Mutations in a nanobody designed against a putative aromatic pathway regulator from Rhodobacterales

Target sequence: MTVTFRAARADDVPAVMALLMEDRAPGAQPVRDDDPVQMYLAMIADGTTQLVVGWRAGEVVACYHLTILHLVSPSTPIRAQVESVRVRADLRGQGIGAAMMRDAEDRARAADATLMQFTSNASRGDAHRFYERLGFKATHAGFKKDLISR

Starting nanobody binder, numbered sequentially along the chain: QVQLQESGGGLVQAGGSLRLSCAASGRSISDFNVGWFRQAPGKEREFVATITASRGRTYYTDSVKGRFTISRDNAKNTVYLQMNSLKPDDTAVYYCAAWGAPKDSSGRSIGVAYWGQGTQVTVSS

Predicted complex (target, then binder):
Amino acid sequence: MTVTFRAARADDVPAVMALLMEDRAPGAQPVRDDDPVQMYLAMIADGTTQLVVGWRAGEVVACYHLTILHLVSPSTPIRAQVESVRVRADLRGQGIGAAMMRDAEDRARAADATLMQFTSNASRGDAHRFYERLGFKATHAGFKKDLISR
Amino acid sequence: QVQLQESGGGLVQAGGSLRLSCAASGRSISDFNVGWFRQAPGKEREFVATITASRGRTYYTDSVKGRFTISRDNAKNTVYLQMNSLKPDDTAVYYCAAWGAPKDSSGRSIGVAYWGQGTQVTVSS
């Protein structure tokens, strides 16, 4: 069954949040007690990030966020940032991840981006090999700082 | 697995009230975040209201704030949407959705959202 990709609608958001909550890394920040549809509406109003869903047989099976960054940069003034990539746990290992990253690359190229970037949880070594096969290079360290505590 | 069934829709004059019910079976509704969505003819299904699983916080789309109230009755395994001061623009099929329940004690959550079949609300002028 072929997976197709499209921009999410408001009524996809429950399924997207379910995917994002399904397999959270140990030590992840607490789940917010906020409505994810409000998060989606804020994202739409901001206008720089698109939520994309993968569909198969009438169900949401995958998601990712795509942000097109416009920077003052001598080499890559238009970049695509990919965030919160998920494939439903029971459907992993079926090529959906590869199809999703090709969709993201196509959307990035359509936006004139010449670099696509993302960060991966350091605890997921098997995911690193997958991305390398797709042409990504792990050339930079990711640093994160929690801003919700004192 | 949870199954959701909406009820309580009907025909009502503008200014009237209705209470919608989202009855859950197969699992406790208190495990889930639950939301109401609505779909008017020719439009995409839009958000109406949410009640969260953990603290039962409530959220509403702007057009219904002050008129609609979402609540949960765990003993009846049901989430309600009390709709007051109804307007013709509230005419739609109303759906409930549930998501984010724990899969087991591992800290993982169920990776899908569940939907009811919908109940029609018609507000005449």

All structures and binding effects were predictions, obtained by evaluating computer-generated interfaces rather than by measurement.

The first mutant combined Gly100 to Met and Ala113 to Pro in the binder's CDR3. Gly100 had grazed target Met21, and Ala113 had packed against target Pro14 and Ala15. Predicted binding was far weaker than for the starting design. No reliable pose was found. Added bulk or a more constrained backbone could have disturbed the loop, but the two mutations could not be separated.

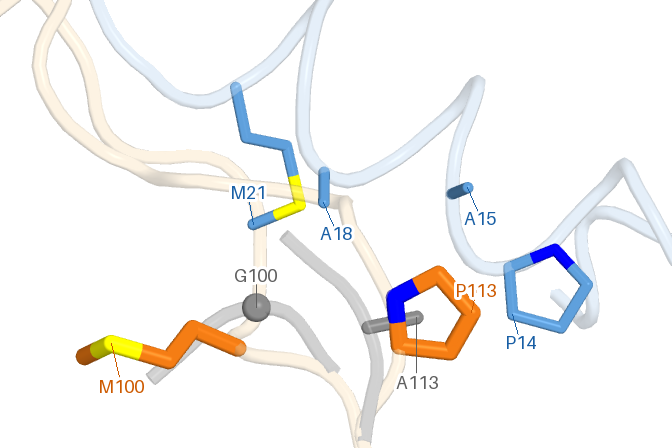
Binder Gly100 to Met and Ala113 to Pro overlaid on the earlier pose, with old side chains gray, new ones orange, and target Pro14, Ala15, Ala18 and Met21 blue. Throughout, dashed lines are the polar contacts of just the one model drawn; the description keeps to bonds found in a majority of the models.

Binder Gly111, in CDR3, was changed to Pro. The glycine had lightly touched target Ala15, Ala18, Leu19, Glu22 and Arg88. Evaluation of the model placed this mutant far below the starting design. Its placement on the target was uncertain, perhaps because proline cannot adopt many backbone conformations open to glycine.

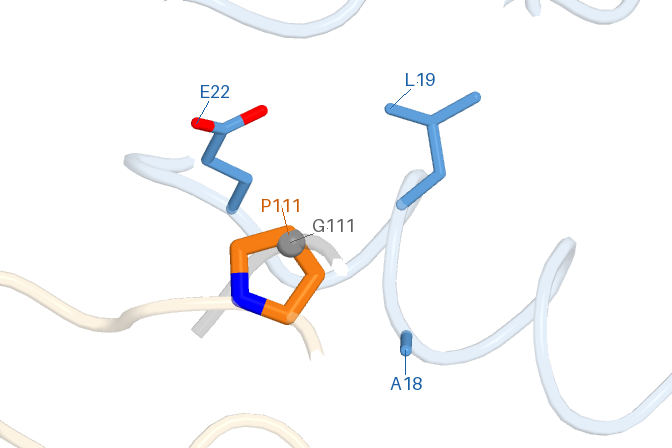
Binder Gly111 to Pro, with target Ala18, Leu19 and Glu22.

Nearby, binder Ser109, which had packed against target Met21, was changed to Gly. Predicted binding deteriorated sharply. The model gave no dependable complex, and removing the side chain may have left CDR3 too flexible.

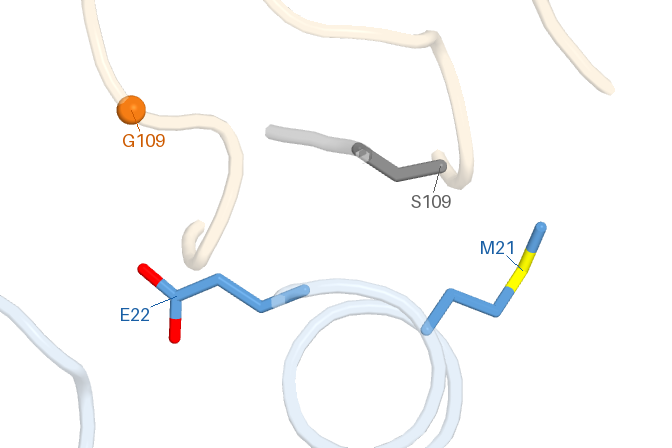
Binder Ser109 to Gly overlaid on the earlier pose, with target Met21 and Glu22.

In CDR2, binder Ser54 was changed to Tyr. The serine had only brushed Asp33, in a target loop. The mutation was a large predicted loss for binding. No convincing pose emerged, possibly because the aromatic ring was too large for this edge of the interface.

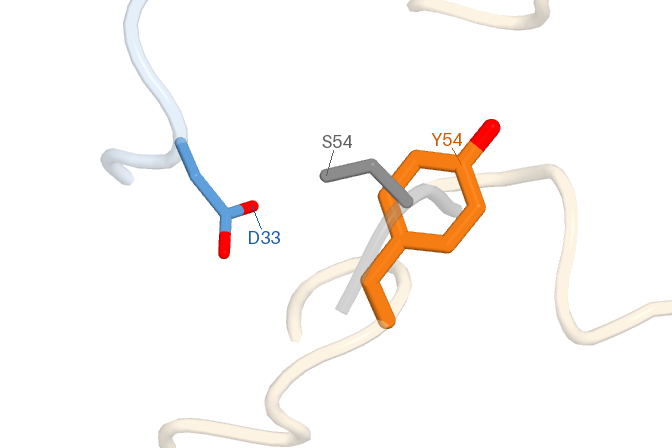
Binder Ser54 to Tyr, with target Asp33.

Binder Ser109, still resting against target Met21, was next changed to Leu. Computed binding was much weaker than for the starting design. The binder could not be placed reliably, although leucine usually suits a methionine neighbor. With the glycine result, this suggested that the loop favored a short polar side chain here.

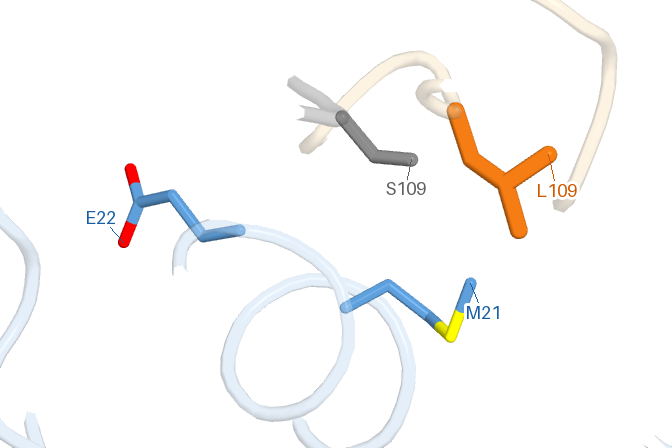
Binder Ser109 to Leu, with target Met21 and Glu22.

The next mutant paired Tyr59 to Glu in CDR2 with Ala113 to Val in CDR3. Tyr59 had hydrogen bonded to target Asp34 and the Asp33 backbone and packed against Asp34 and Asp35, while Ala113 had contacted target Pro14 and Ala15. The prediction placed the pair above the starting design, and both mutations were carried forward. Glu59 packed against target Asp35 and Gln38, and Val113 against Ala15. Binder Ala101 gained contact with target Met21, while binder Val112 lost target Arg88. Valine may have fitted the nonpolar helix surface better, but neither mutation could be credited alone.

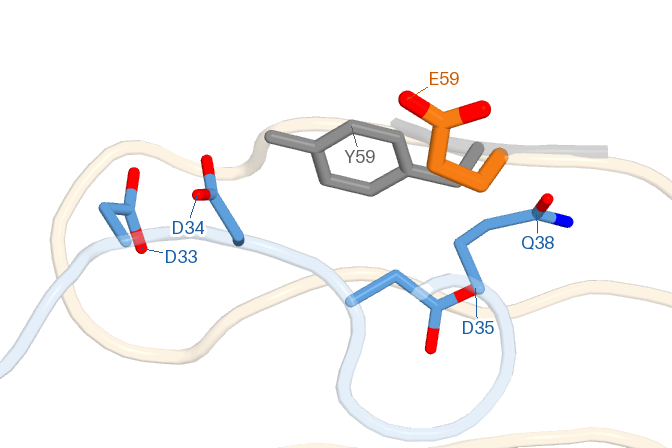
Binder Tyr59 to Glu, with target Asp33, Asp34, Asp35 and Gln38.

On this background, Arg55 to Lys and Arg57 to Asp were introduced together in CDR2. Both arginines had packed against target Asp33, and Arg57 had formed a salt bridge with target Asp34. Modelled binding deteriorated greatly relative to the best design so far. No credible pose remained. Reversing a charge beside the target's aspartates was a plausible cause, although the lysine may have contributed.

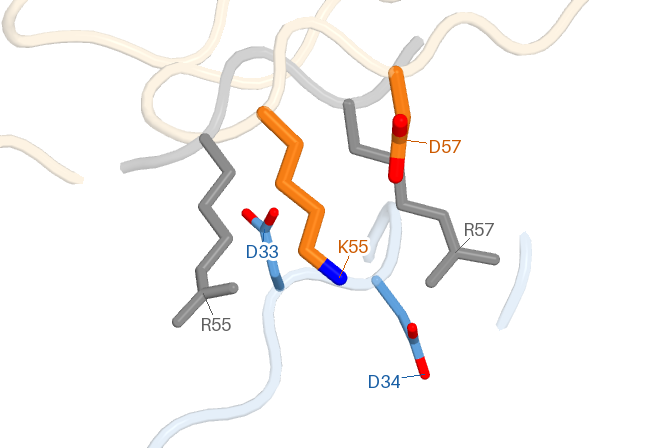
Binder Arg55 to Lys and Arg57 to Asp, with target Asp33 and Asp34.

Binder Thr52, in CDR2, was changed to Ser. The threonine had packed against target Asp33 and hydrogen bonded to it. The mutation was essentially neutral for predicted binding and was not retained. Serine kept the hydrogen bond without the packing, and binder Phe37 and Phe47 gained contacts with target Val37 and Asp35, respectively. The methyl group appeared dispensable.

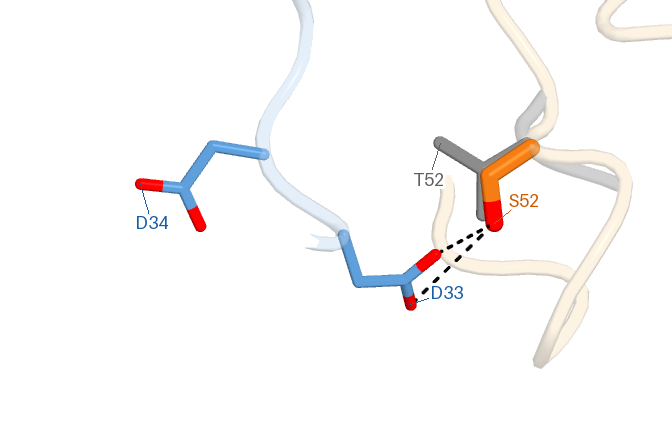
Binder Thr52 to Ser, with target Asp33 and Asp34.

Binder Ser109 was then changed to Asp. In the best design so far, it had packed against target Glu22 and formed a backbone hydrogen bond with target Asp23. Predicted binding was about the same, and serine was kept. Asp109 made no persistent target contact, and the pose shifted. Binder Asn33, Phe47 and Thr50 gained target Asp35, Leu41 and Gln38, respectively, while packing on target Asp11, Pro14 and Val37 was reduced. A short polar residue may have served the loop itself, although glycine and leucine had been tested on a different background.

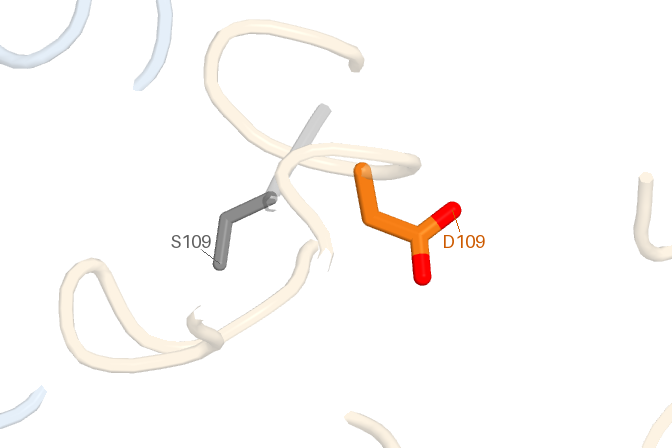
Binder Ser109 to Asp, with the earlier binder overlaid on the new pose and no target residue near enough to draw.

Binder Ile110, a CDR3 residue in marginal contact with target Glu22 and Ala89, was changed to Val. The calculation placed this mutant level with the best design so far, and it was set aside. Val110 grazed only Glu22, while binder Ser109 gained a backbone-to-backbone hydrogen bond with target Asp23 and binder Val113 reached target Pro14. The side chain was probably too peripheral for slight shortening to matter.

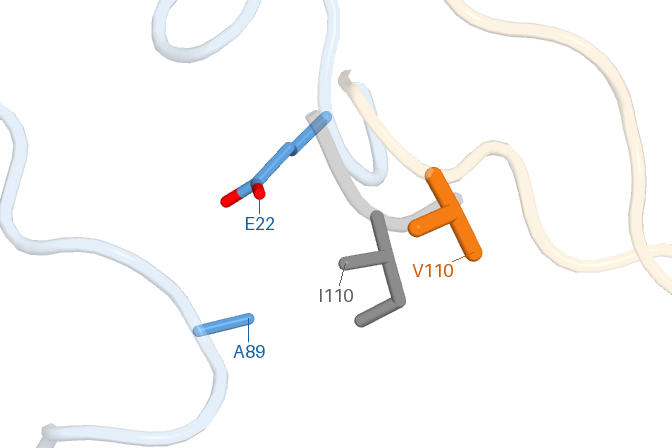
Binder Ile110 to Val, with target Glu22 and Ala89.

Gly111 to Met was combined with Val113 to Ile. The binder's Gly111 backbone had hydrogen bonded to target Glu22, and Val113 had packed against target Ala15. Predicted binding deteriorated markedly. The complex could not be modelled with confidence. Both mutations added bulk near the target helix, and the earlier proline result was consistent with a need for glycine at 111, but the effect of isoleucine remained unresolved.

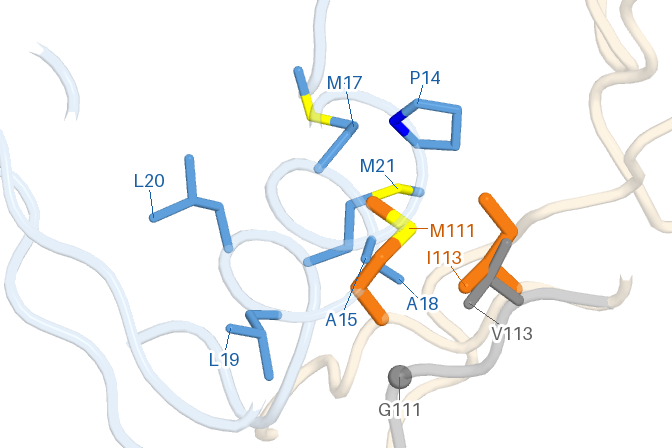
Binder Gly111 to Met and Val113 to Ile overlaid on the earlier pose, with target Pro14, Ala15 and Met17 through Met21.

Binder Glu59, which had packed against target Asp35 and Gln38, was shortened to Asp. This made little difference to computed binding, and glutamate was retained. Asp59 kept both partners but brought its negative charge close to Asp35. Binder Phe37 and Phe47 gained packing on target Val37 and Asp35, respectively, which may have offset the repulsion.

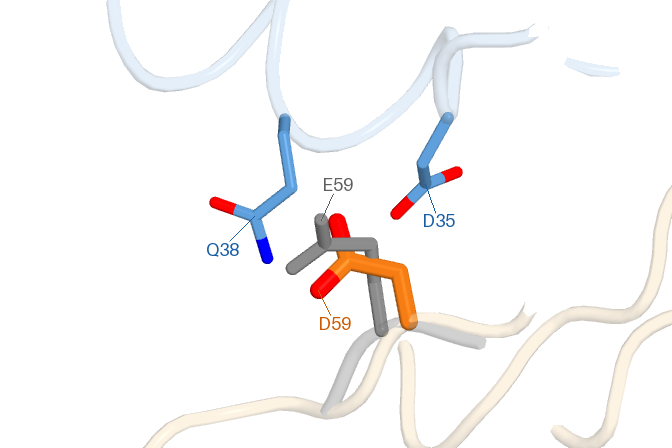
Binder Glu59 to Asp, with target Asp35 and Gln38.

Binder Val113, which had rested on target Ala15, was changed to Ser. Predicted binding was weaker than for the best design so far. Ser113 contacted target Pro14 instead. A small polar side chain probably covered this nonpolar patch less well than valine.

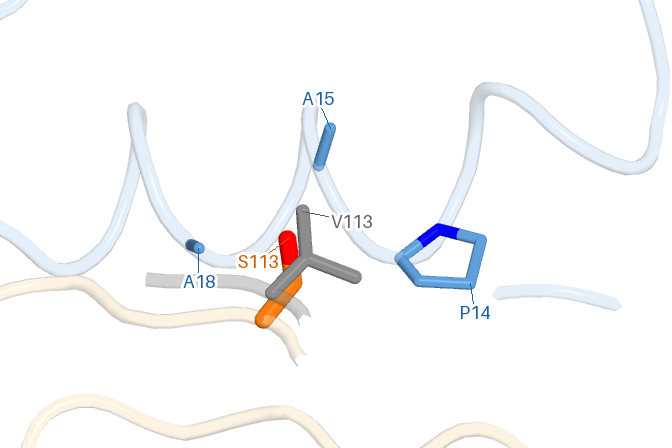
Binder Val113 to Ser, with target Pro14, Ala15 and Ala18.

Binder Ala101, in CDR3, had packed against target Met21 and was changed to Val. The prediction placed this mutant above the best design so far, and the mutation was carried forward. Val101 kept Met21 and also reached target Val31, probably filling more of the hydrophobic space between them. The pose shifted, so the benefit may not have been purely local. Binder Asn33, Phe37 and Phe47 gained target Asp35, Ala10 and Leu41, respectively. Binder Phe37 lost Pro14, Thr50 lost its packing on Asp35, and Thr52 lost its hydrogen bond to Asp33.

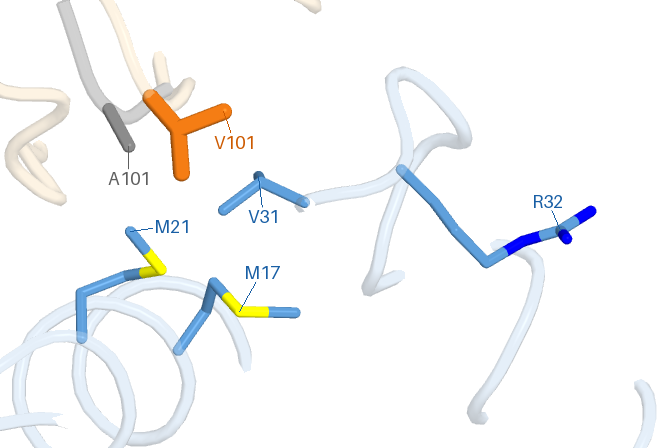
Binder Ala101 to Val, with the earlier binder overlaid on the new pose and target Met17, Met21, Val31 and Arg32 drawn.

Glu59 to Arg and Val113 to His were then made together. These binder residues had contacted target Gln38 and Pro14, respectively. The pair was a large predicted loss for binding. Arg59 packed against target Asp35 and Gln38, and His113 against Pro14 and Ala15. The pose moved again, undoing the Asn33 and Phe37 contacts just gained and forming others at target Pro14, Met17 and Val37. These contacts did not readily explain the loss, and neither mutation was isolated.

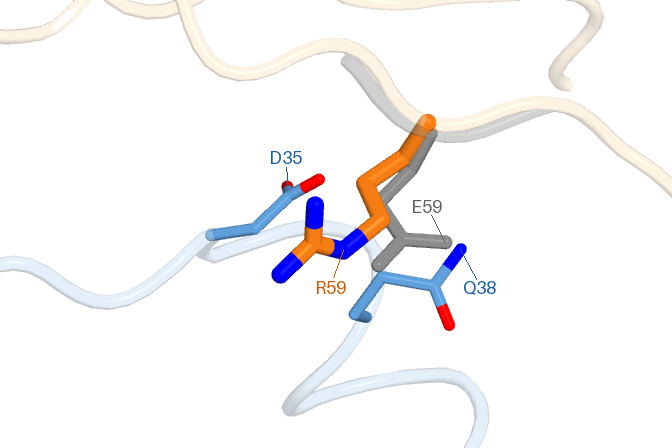
Binder Glu59 to Arg, with the earlier binder overlaid on the new pose and target Asp35 and Gln38 drawn.

Thr52 to Ser was revisited in the binder carrying Val101, where the threonine had packed against target Asp35. Predicted binding was stronger than for the best design so far, and the mutation was kept. Ser52 only grazed target Asp35 and Gln38, but binder Ser54, Arg57 and Glu59 gained packing on target Asp33, Gln38 and Leu41, respectively. Removing the methyl group may have let CDR2 settle in the shifted pose, which would explain why the same mutation had earlier been neutral.

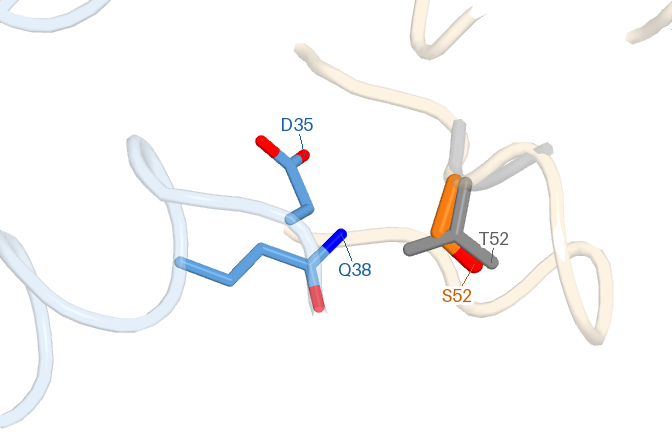
Binder Thr52 to Ser, with target Asp35 and Gln38.

The best design overall carried Thr52 to Ser, Tyr59 to Glu, Ala101 to Val and Ala113 to Val. Its interface was modelled with confidence, and its predicted binding was far better than that of the starting design.

Final binder sequence: QVQLQESGGGLVQAGGSLRLSCAASGRSISDFNVGWFRQAPGKEREFVATISASRGRTEYTDSVKGRFTISRDNAKNTVYLQMNSLKPDDTAVYYCAAWGVPKDSSGRSIGVVYWGQGTQVTVSS

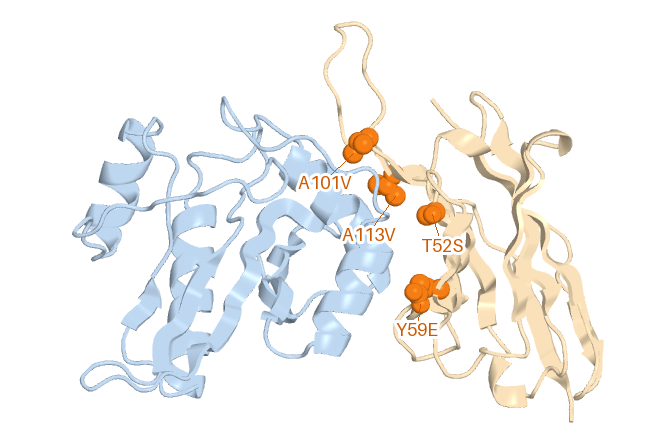
The final complex, with the target pale blue, the binder pale orange and side chains differing from the start as orange spheres.

Overall, the predictions favored hydrophobic binder residues on the target's nonpolar surface: Val101 against Met21 and Val31, Val113 against Pro14, and Trp99 against Pro14, Pro36 and Val37. The framework, never mutated, supplied much of the interface. Its Phe37, Phe47 and Trp115 together covered target Ala10, Asp11, Val37 and Leu41, while Glu44 and Arg45 formed salt bridges with target Arg9 and Asp11. Around target Asp33, Asp35 and Gln38, the favored binder was mostly polar, with Thr50 and Trp99 hydrogen bonding to Asp35, Arg57 bonding to Gln38, small serines at 52 and 54, and an acidic residue tolerated at 59.

The predictions disfavored Tyr at binder position 54, Gly or Leu at 109, Pro at 111 and Ser at 113. Met at 100 or 111, Lys at 55, Asp at 57, Arg at 59, and Pro, Ile or His at 113 also warranted caution, although each was tested only in a pair.